# Minibinder mutations against an LprI-like domain from Photorhabdus

The target is the lysozyme inhibitor LprI-like N-terminal domain-containing protein from Photorhabdus.

Target sequence: MKILFSIMIIFSSMAYAGQIDDSLDACLDKSFSTPDISLCYSNATDEWDKELNIEYKKLLNILDNNQRKELIRAQKSWLEYRDNYYSFLRDFYTRDGTMWGNLGAEKRMELVKEKVNNLKSLFDSVQPK

Starting binder sequence: VSVSSDEIFEALLDAIDEEPEHLDRIEDMFDALMNMPLEEFLASLTPEQREILDRAMRRAAAR

Computed backbone of the complex, before any changes:
């Protein structure tokens, strides 16, 4: 039996994430300096942060009170982790030359995007089919 | 002694159990607490949210 159905599921998941990725790609195509490229990643990170809040609230809405408390506590811990990791990335990419700032900005964006996908996966896993 | 964000966070977790009729407001308070400095959080509270926080802090102080 072919796994074509798995491909269809992947396409559905990509549709929601595609707008942020497309806007990032368009920004990067027009940006030539390190500050402009870093701004592209920072703006995409802001959009992923908005999506994070959406997915987080979607989960809270379907949880019982004990599960809400557990998720709220986990999310607080993740935000502390994110801030500490951002601080490390800033220090790690403090190097001679300007290209390192772009890598730091990209890694910060990826951290948030990955968390969005994690929360979305949790929500999808318990939906009626 | 000044109130720390961690003390507020724990008090609001208890408020989920104690005041379930205010759950949507409590969840909005968690969003604010986690996403802004404490001084801005305290300034952002509505009168109802402030009452919820005051009750939760009093329960926490009573142990």
């Amino acid at each position: 039996m072919k796994i074509l159905f798995s491909i269809m599921i992947i396409f559905s998941s990509m549709a929601y994430a595609g707008q942020i990725d497309d806007s990032l790609d368009a920004c990067l195509d027009k940006s030539f300096s390190t500050p402009d490229i870093s701004l592209c990643y920072s703006n995409a990170t802001d959009e992923w942060d908005k999506e994070l809040n959406i997915e987080y609230k979607k989960l809270l809405n379907i949880l019982d009170n004990n599960q809400r408390k557990e998720l709220i506590r986990a999310q607080k811990s993740w935000l502390e982790y994110r801030d500490n990791y951002y601080s490390f990335l800033r220090d790690f990419y403090t190097r001679d030359g300007t290209m390192w700032g772009n890598l730091g900005a990209e890694k910060r964006m990826e951290l948030v995007k990955e968390k969005v996908n994690n929360l979305k996966s949790l929500f999808d896993s318990v939906q009626p089919k | 002694v000044s109130v720390s964000s961690d003390e507020i966070f724990e008090a609001l977790l208890d408020a989920i159990d104690e005041e379930p009729e205010h759950l949507d407001r409590i969840e909005d308070m968690f969003d604010a607490l986690m996403n802004m400095p404490l001084e801005e959080f305290l300034a952002s509270l509505t009168p109802e949210q402030r009452e919820i926080l005051d009750r939760a802090m009093r329960r926490a102080a009573a142990r």

All structures and binding changes described here are predictions from a computational model, not experimental observations.

## Candidate 1: F9V/N35D

F9V/N35D is predicted to bind much more weakly than the starting design, our first parent sequence. F9, on the binder's first helix, lies against target I72, R73 and K76, while loop residue N35 only grazes target N53. The mutant cannot be placed reliably, perhaps because valine is too short to cover the surface under the phenyl ring.

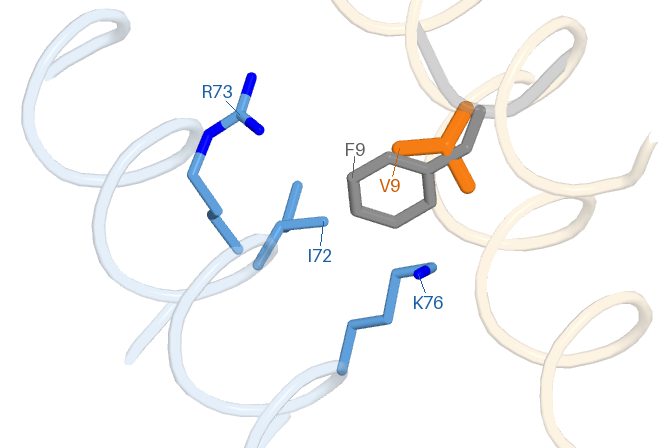
F9V beside target I72, R73 and K76, with the old side chain in gray, the new one in orange and target residues in blue. The close-ups each come from a single predicted structure, whose polar contacts are dashed; some don't hold up in repeat predictions, and the text doesn't count them.

## Candidate 2: I16W/D17Y

Predicted affinity is far lower with I16W/D17Y. In the parent's first helix, I16 rests against target N65 and K69, and D17 forms a salt bridge with that lysine. No dependable binding mode emerges. Tyrosine gives up the negative charge, and two adjacent aromatics may be too bulky here.

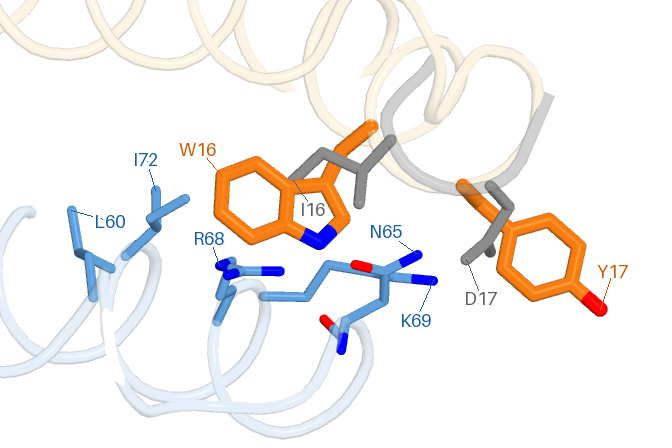
I16W/D17Y overlaid on the parent's pose, near target N65, R68 and K69.

## Candidate 3: F9V/F30Y

F9V/F30Y scores far below the parent sequence, and its placement is uncertain. Binder F9 and loop residue F30 normally share target I72, making a small hydrophobic cluster. Shrinking one ring and adding a hydroxyl to the other could disrupt it, although F9V has already scored poorly with F30 intact.

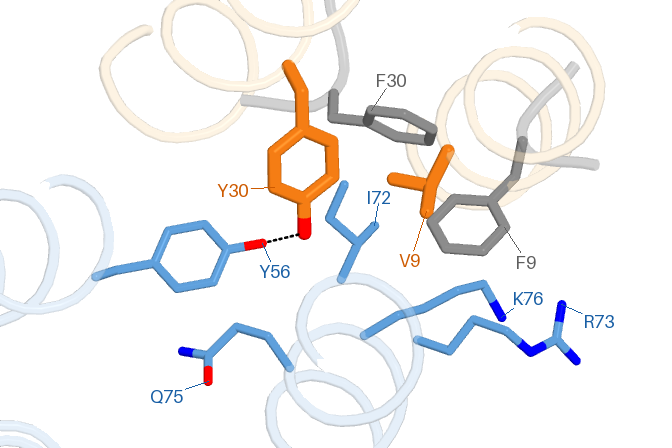
F9V/F30Y with target Y56, I72, R73, Q75 and K76.

## Candidate 4: D17P/E27R

D17P/E27R is expected to reduce affinity sharply. Both original acids form salt bridges: D17 with target K69, and E27, on the second helix, with target R68. Proline probably distorts the first helix, while arginine would put a positive charge beside R68. The model settles on no trustworthy complex.

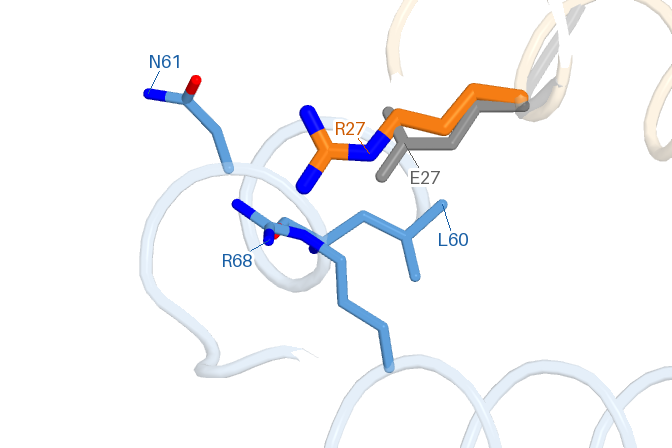
E27R superimposed on the parent's pose, near target L60, N61 and R68.

## Candidate 5: M34I/L38E

M34I/L38E is predicted to bind more weakly. The flexible methionine in the binder's loop reaches target Y56, K76 and L79, whereas the shorter, branched isoleucine keeps only L79. That lost coverage may outweigh the packing E27 gains against target R68. Position 38, on the third helix, has no lasting target contact in either form.

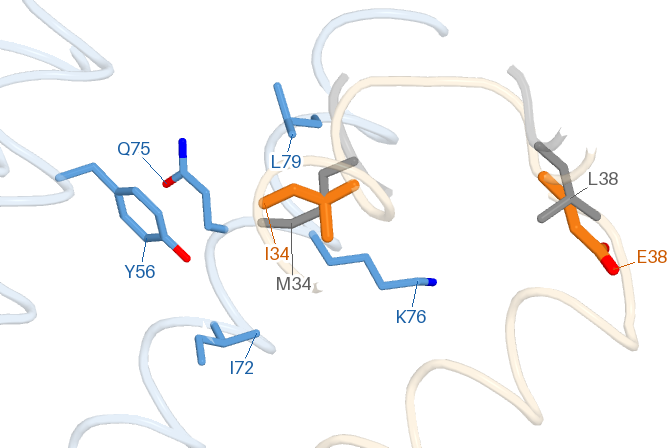
M34I/L38E with target Y56, K76 and L79.

## Candidate 6: E10D/L13V

Shortening two first-helix side chains with E10D/L13V is predicted to be harmful. D10 preserves the salt bridge to target R73. V13 still meets target K69, but trades the leucine's contact with I72 for one with R73. Poorer hydrophobic packing is a plausible cause, and both new residues are also weaker helix formers.

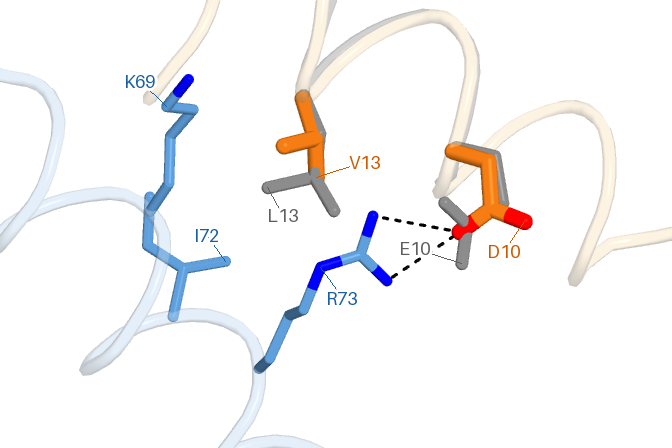
E10D/L13V facing target K69, I72 and R73.

## Candidate 7: S4F/P37T

S4F/P37T scores below the parent sequence. Both positions lie in binder loops, and neither engages the target consistently before or after mutation, so the contacts do not explain the drop.

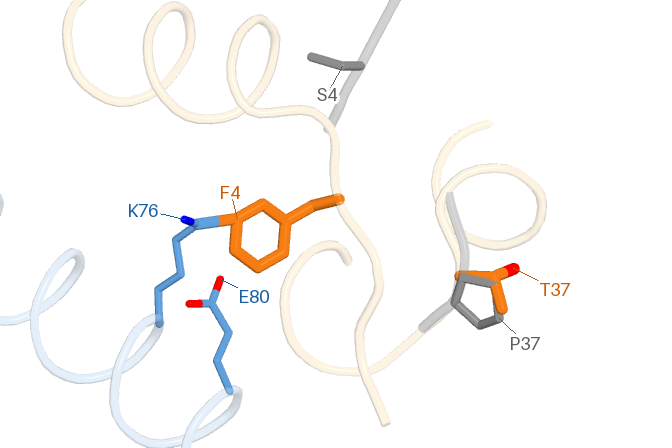
S4F/P37T, with the parent overlaid on the new pose and target K76 and E80 drawn.

## Candidate 8: F9M/D17E

F9M/D17E is predicted to bind far more weakly, with no reliable docking arrangement. Both mutations look conservative, since methionine is hydrophobic and glutamate could still pair with target K69. Methionine, however, lacks the flat, rigid face that F9 presents to target I72, R73 and K76.

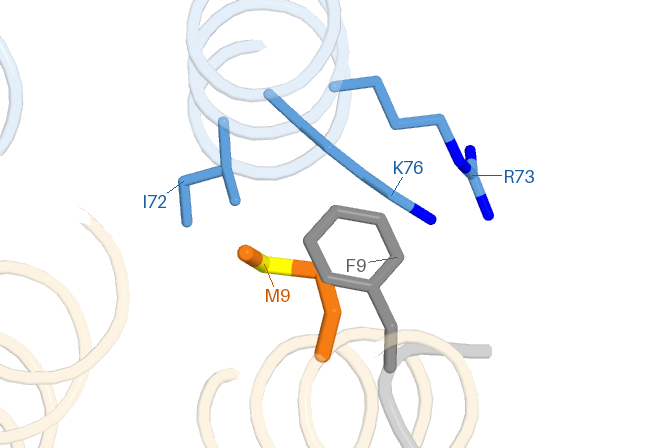
F9M next to target I72, R73 and K76.

## Candidate 9: F9I/I16L

With F9I/I16L, predicted affinity is again much lower. The first helix stays hydrophobic at both sites but changes shape, opposite target I72, R73 and K76 at position 9 and N65 and K69 at position 16. The complex can no longer be modelled with confidence, suggesting that hydrophobicity alone is insufficient.

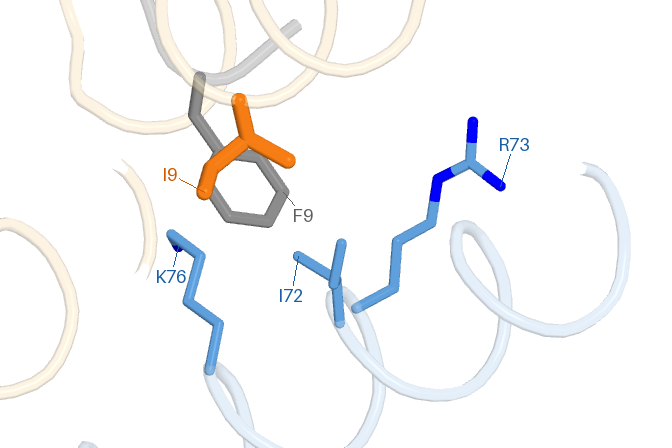
F9I alongside target I72, R73 and K76.

## Candidate 10: D17E/N35W

D17E/N35W is expected to reduce affinity. E17 retains the salt bridge to target K69 and adds packing against it, while W35 replaces a glancing contact with target N53 by lying against L79 and R82. These added contacts do not account for the decline. Still, a defined complex survives with E17, which points to F9M as the likelier source of uncertainty in candidate 8.

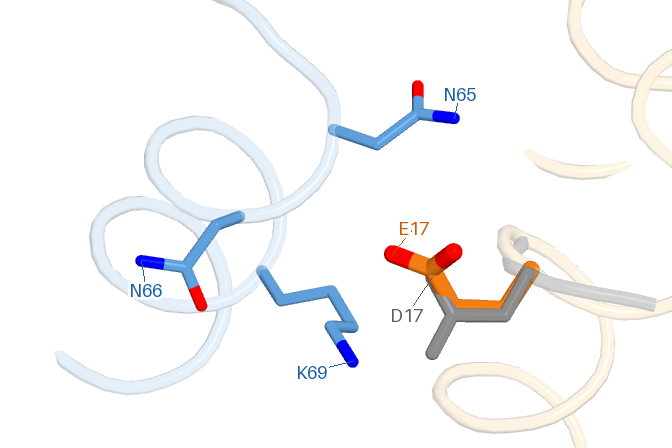
D17E near target N65, N66 and K69.

## Candidate 11: F9M/D17Q

F9M/D17Q scores well below the parent sequence, a large drop. It removes both the ring over target I72 and the charge that pairs with target K69. As with every replacement of F9 so far, the binder's position is unresolved, though each has come with a second mutation.

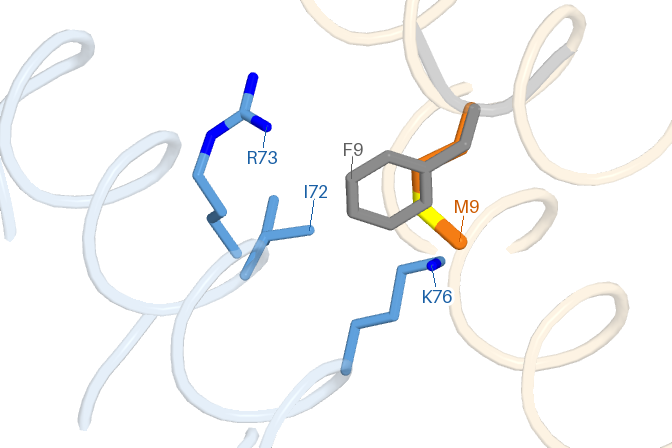
F9M laid onto the parent's pose, with target I72, R73 and K76.

## Candidate 12: E27L/A32G

E27L/A32G is predicted to bind more tightly and becomes the parent sequence. E27 had packed against target L60 and formed a salt bridge with R68, whereas L27 merely brushes I72. Loop position 32 has no stable contact as alanine or glycine. The contacts offer no clear explanation, although glycine may free the loop to adopt a better conformation.

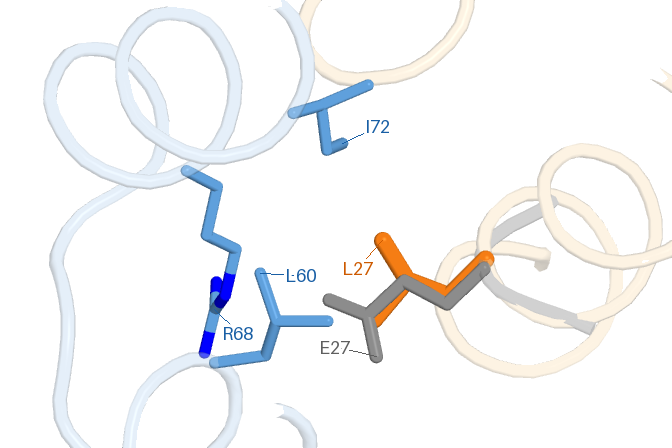
E27L among target L60, R68 and I72.

## Candidate 13: R25A/L33N

R25A/L33N is predicted to be harmless, scoring about level with the new parent, and is not retained. Neither position 25, on the second helix, nor loop position 33 makes a persistent target contact before or after. Nearby, L27 replaces L23 against target R68, and the backbones of F30 and G32 gain hydrogen bonds to target Y56 and N53, respectively.

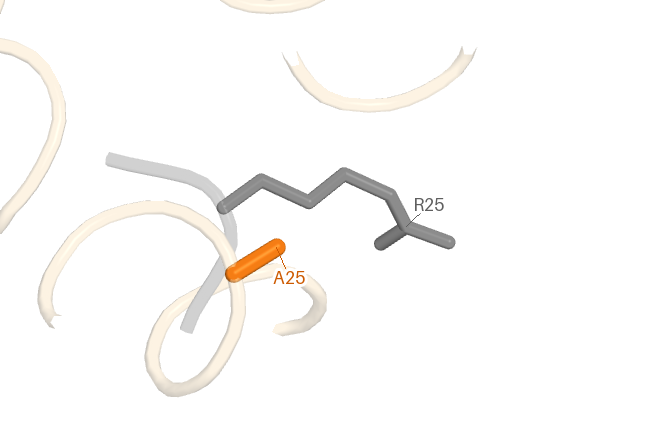
R25A, with no target residue close enough to be drawn.

## Candidate 14: L33N/M36K

L33N/M36K is expected to enhance affinity and is carried forward, on top of E27L/A32G. Where L33 had no steady partner, N33 nestles against target D49, L52 and N53. It hydrogen-bonds to the backbone of D49, and its own backbone bonds to target R82. Loop position 36 remains without a regular contact.

The backbones of binder L27 and F30 also gain hydrogen bonds to target K57. L27 takes over from L23 at target R68, and M34 leaves target K76. A small amide seems well suited to anchoring the loop on this largely polar patch. Yet N33 made no such contacts in candidate 13, so the gain cannot be assigned to it alone.

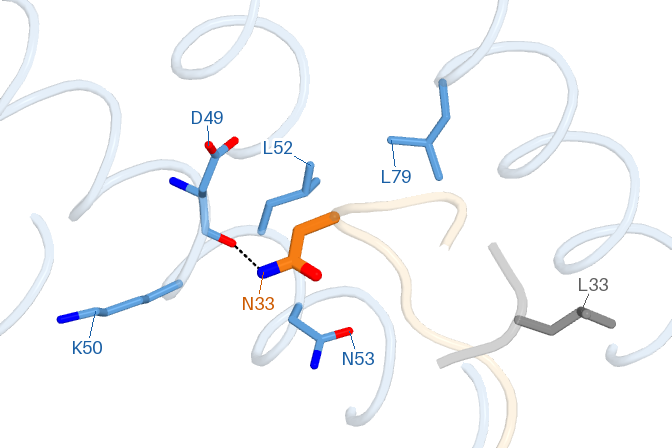
L33N near target D49, L52 and N53, with the parent overlaid on the new pose.

## Candidate 15: E10D/D31F

Predicted affinity is much lower for E10D/D31F, and no convincing complex forms. In the parent, E10 pairs with target R73, while D31 only skims target N53, Y56 and L79. Aspartate maintained the R73 salt bridge in candidate 6, so suspicion falls more on the bulky F31, which may disturb the binder's loop.

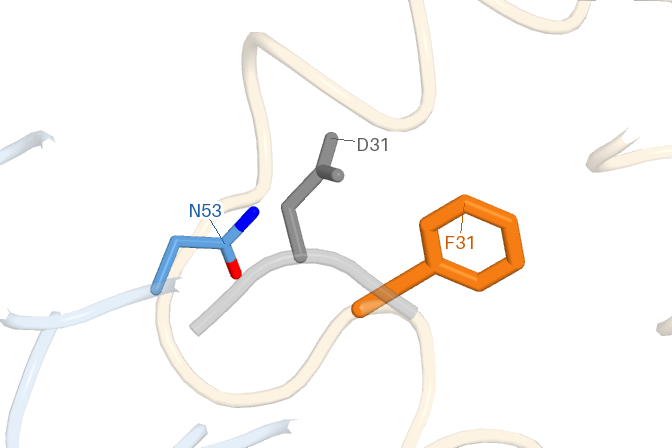
D31F superimposed on the parent's pose, beside target N53.

## Candidate 16: E19D/N33F

E19D/N33F is predicted to be harmful. Loop position 19 has no consistent target contact either way, but F33 abandons the asparagine's site around target D49 and only grazes K76. The backbone hydrogen bonds from binder L27 and F30 to target K57, and from G32 to target N53, disappear too. D31 gains a salt bridge with target K57 and M34 settles against target K76 and L79, apparently without making up for the lost network.

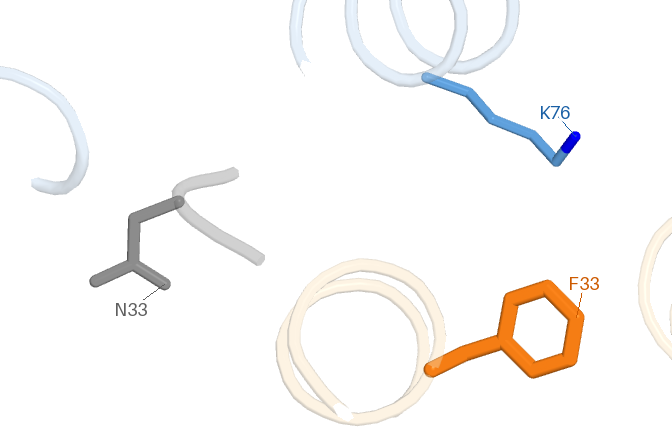
N33F and target K76, with the parent laid onto the new pose.

## Candidate 17: L27P/N33F

L27P/N33F is predicted to bind much more weakly, and the binder shifts on the target. P27 gives up the leucine's contacts with target K57 and R68 for a faint touch on L60, and F33 finds no stable partner. Binder F30 and G32 lose their backbone hydrogen bonds to the target, though I16 and M34 gain packing. The drop exceeds that of candidate 16, plausibly because proline also strains the second helix.

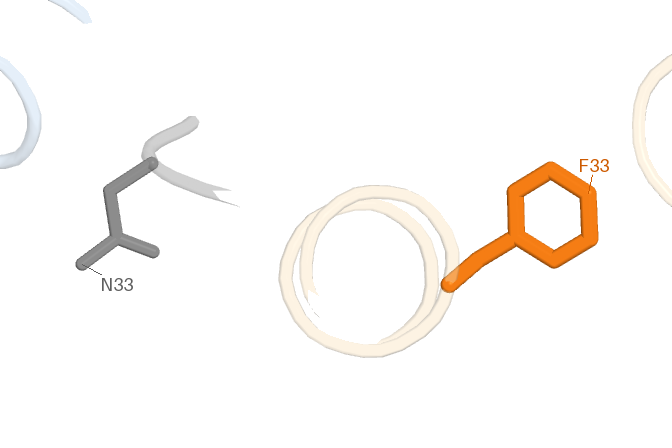
N33F, with the parent overlaid on the new pose and no target residue near enough to show.

## Candidate 18: I16D/D28H

I16D/D28H scores far below the parent sequence and yields no dependable placement. I16 had rested against target N65, while D28, on the second helix, was only marginally in touch with target K57. Aspartate may be costly to bury in the isoleucine's place, and histidine removes a negative charge near the lysine.

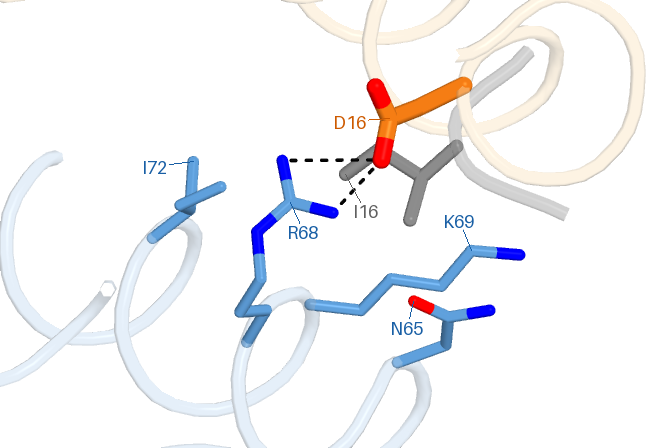
I16D surrounded by target N65, R68, K69 and I72.

## Candidate 19: E10Y/D17E

E10Y/D17E is expected to reduce affinity. Y10 loses the salt bridge to target R73 and scarcely reaches it, while E17 again pairs with and lies along target K69. The missing charge pair is a reasonable explanation, but no candidate containing D17E has matched its parent, so that mutation may contribute.

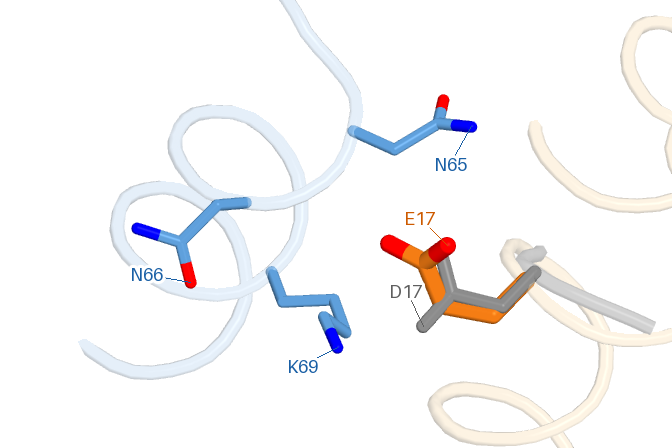
D17E beside target N65, N66 and K69.

## The resulting design

The best design is candidate 14, which carries E27L/A32G/L33N/M36K. It scores far above the starting binder, and its interface is modelled with confidence.

Final binder sequence: VSVSSDEIFEALLDAIDEEPEHLDRILDMFDGNMNKPLEEFLASLTPEQREILDRAMRRAAAR

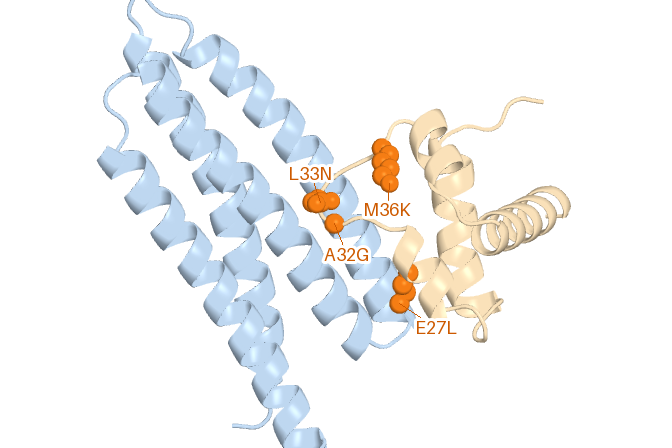
The final complex, with the target in pale blue, the binder in pale orange and side chains that differ from the start as orange spheres.

## What this target wants from a binder

The predictions favor a first helix that combines hydrophobic packing with well-placed acids. Binder F9, L13 and F30 gather around target I72, with F9 and L13 also covering neighboring lysine and arginine side chains, and I16 meets target N65. The acids D6, E10 and D17 pair with target K76, R73 and K69, respectively. Keep an aromatic ring at position 9, leucine at 13 and isoleucine at 16.

Along the second helix and the following loop, the predictions favor leucine at 27 against target R68, glycine at 32 and a small polar amide at 33, together with K36, which has no steady contact. This stretch offers backbone hydrogen bonds to target N53, K57, Q75 and R82, while N33 reaches target D49 and N35 rests against target L79.

Avoid prolines in the contacting helices, smaller residues at 9 or 13, an acid at 16, loss of the acids at 10 or 17, and bulky aromatics at 16, 31, 33 or 35. Because the mutations all come in pairs, these single-position preferences remain inferences.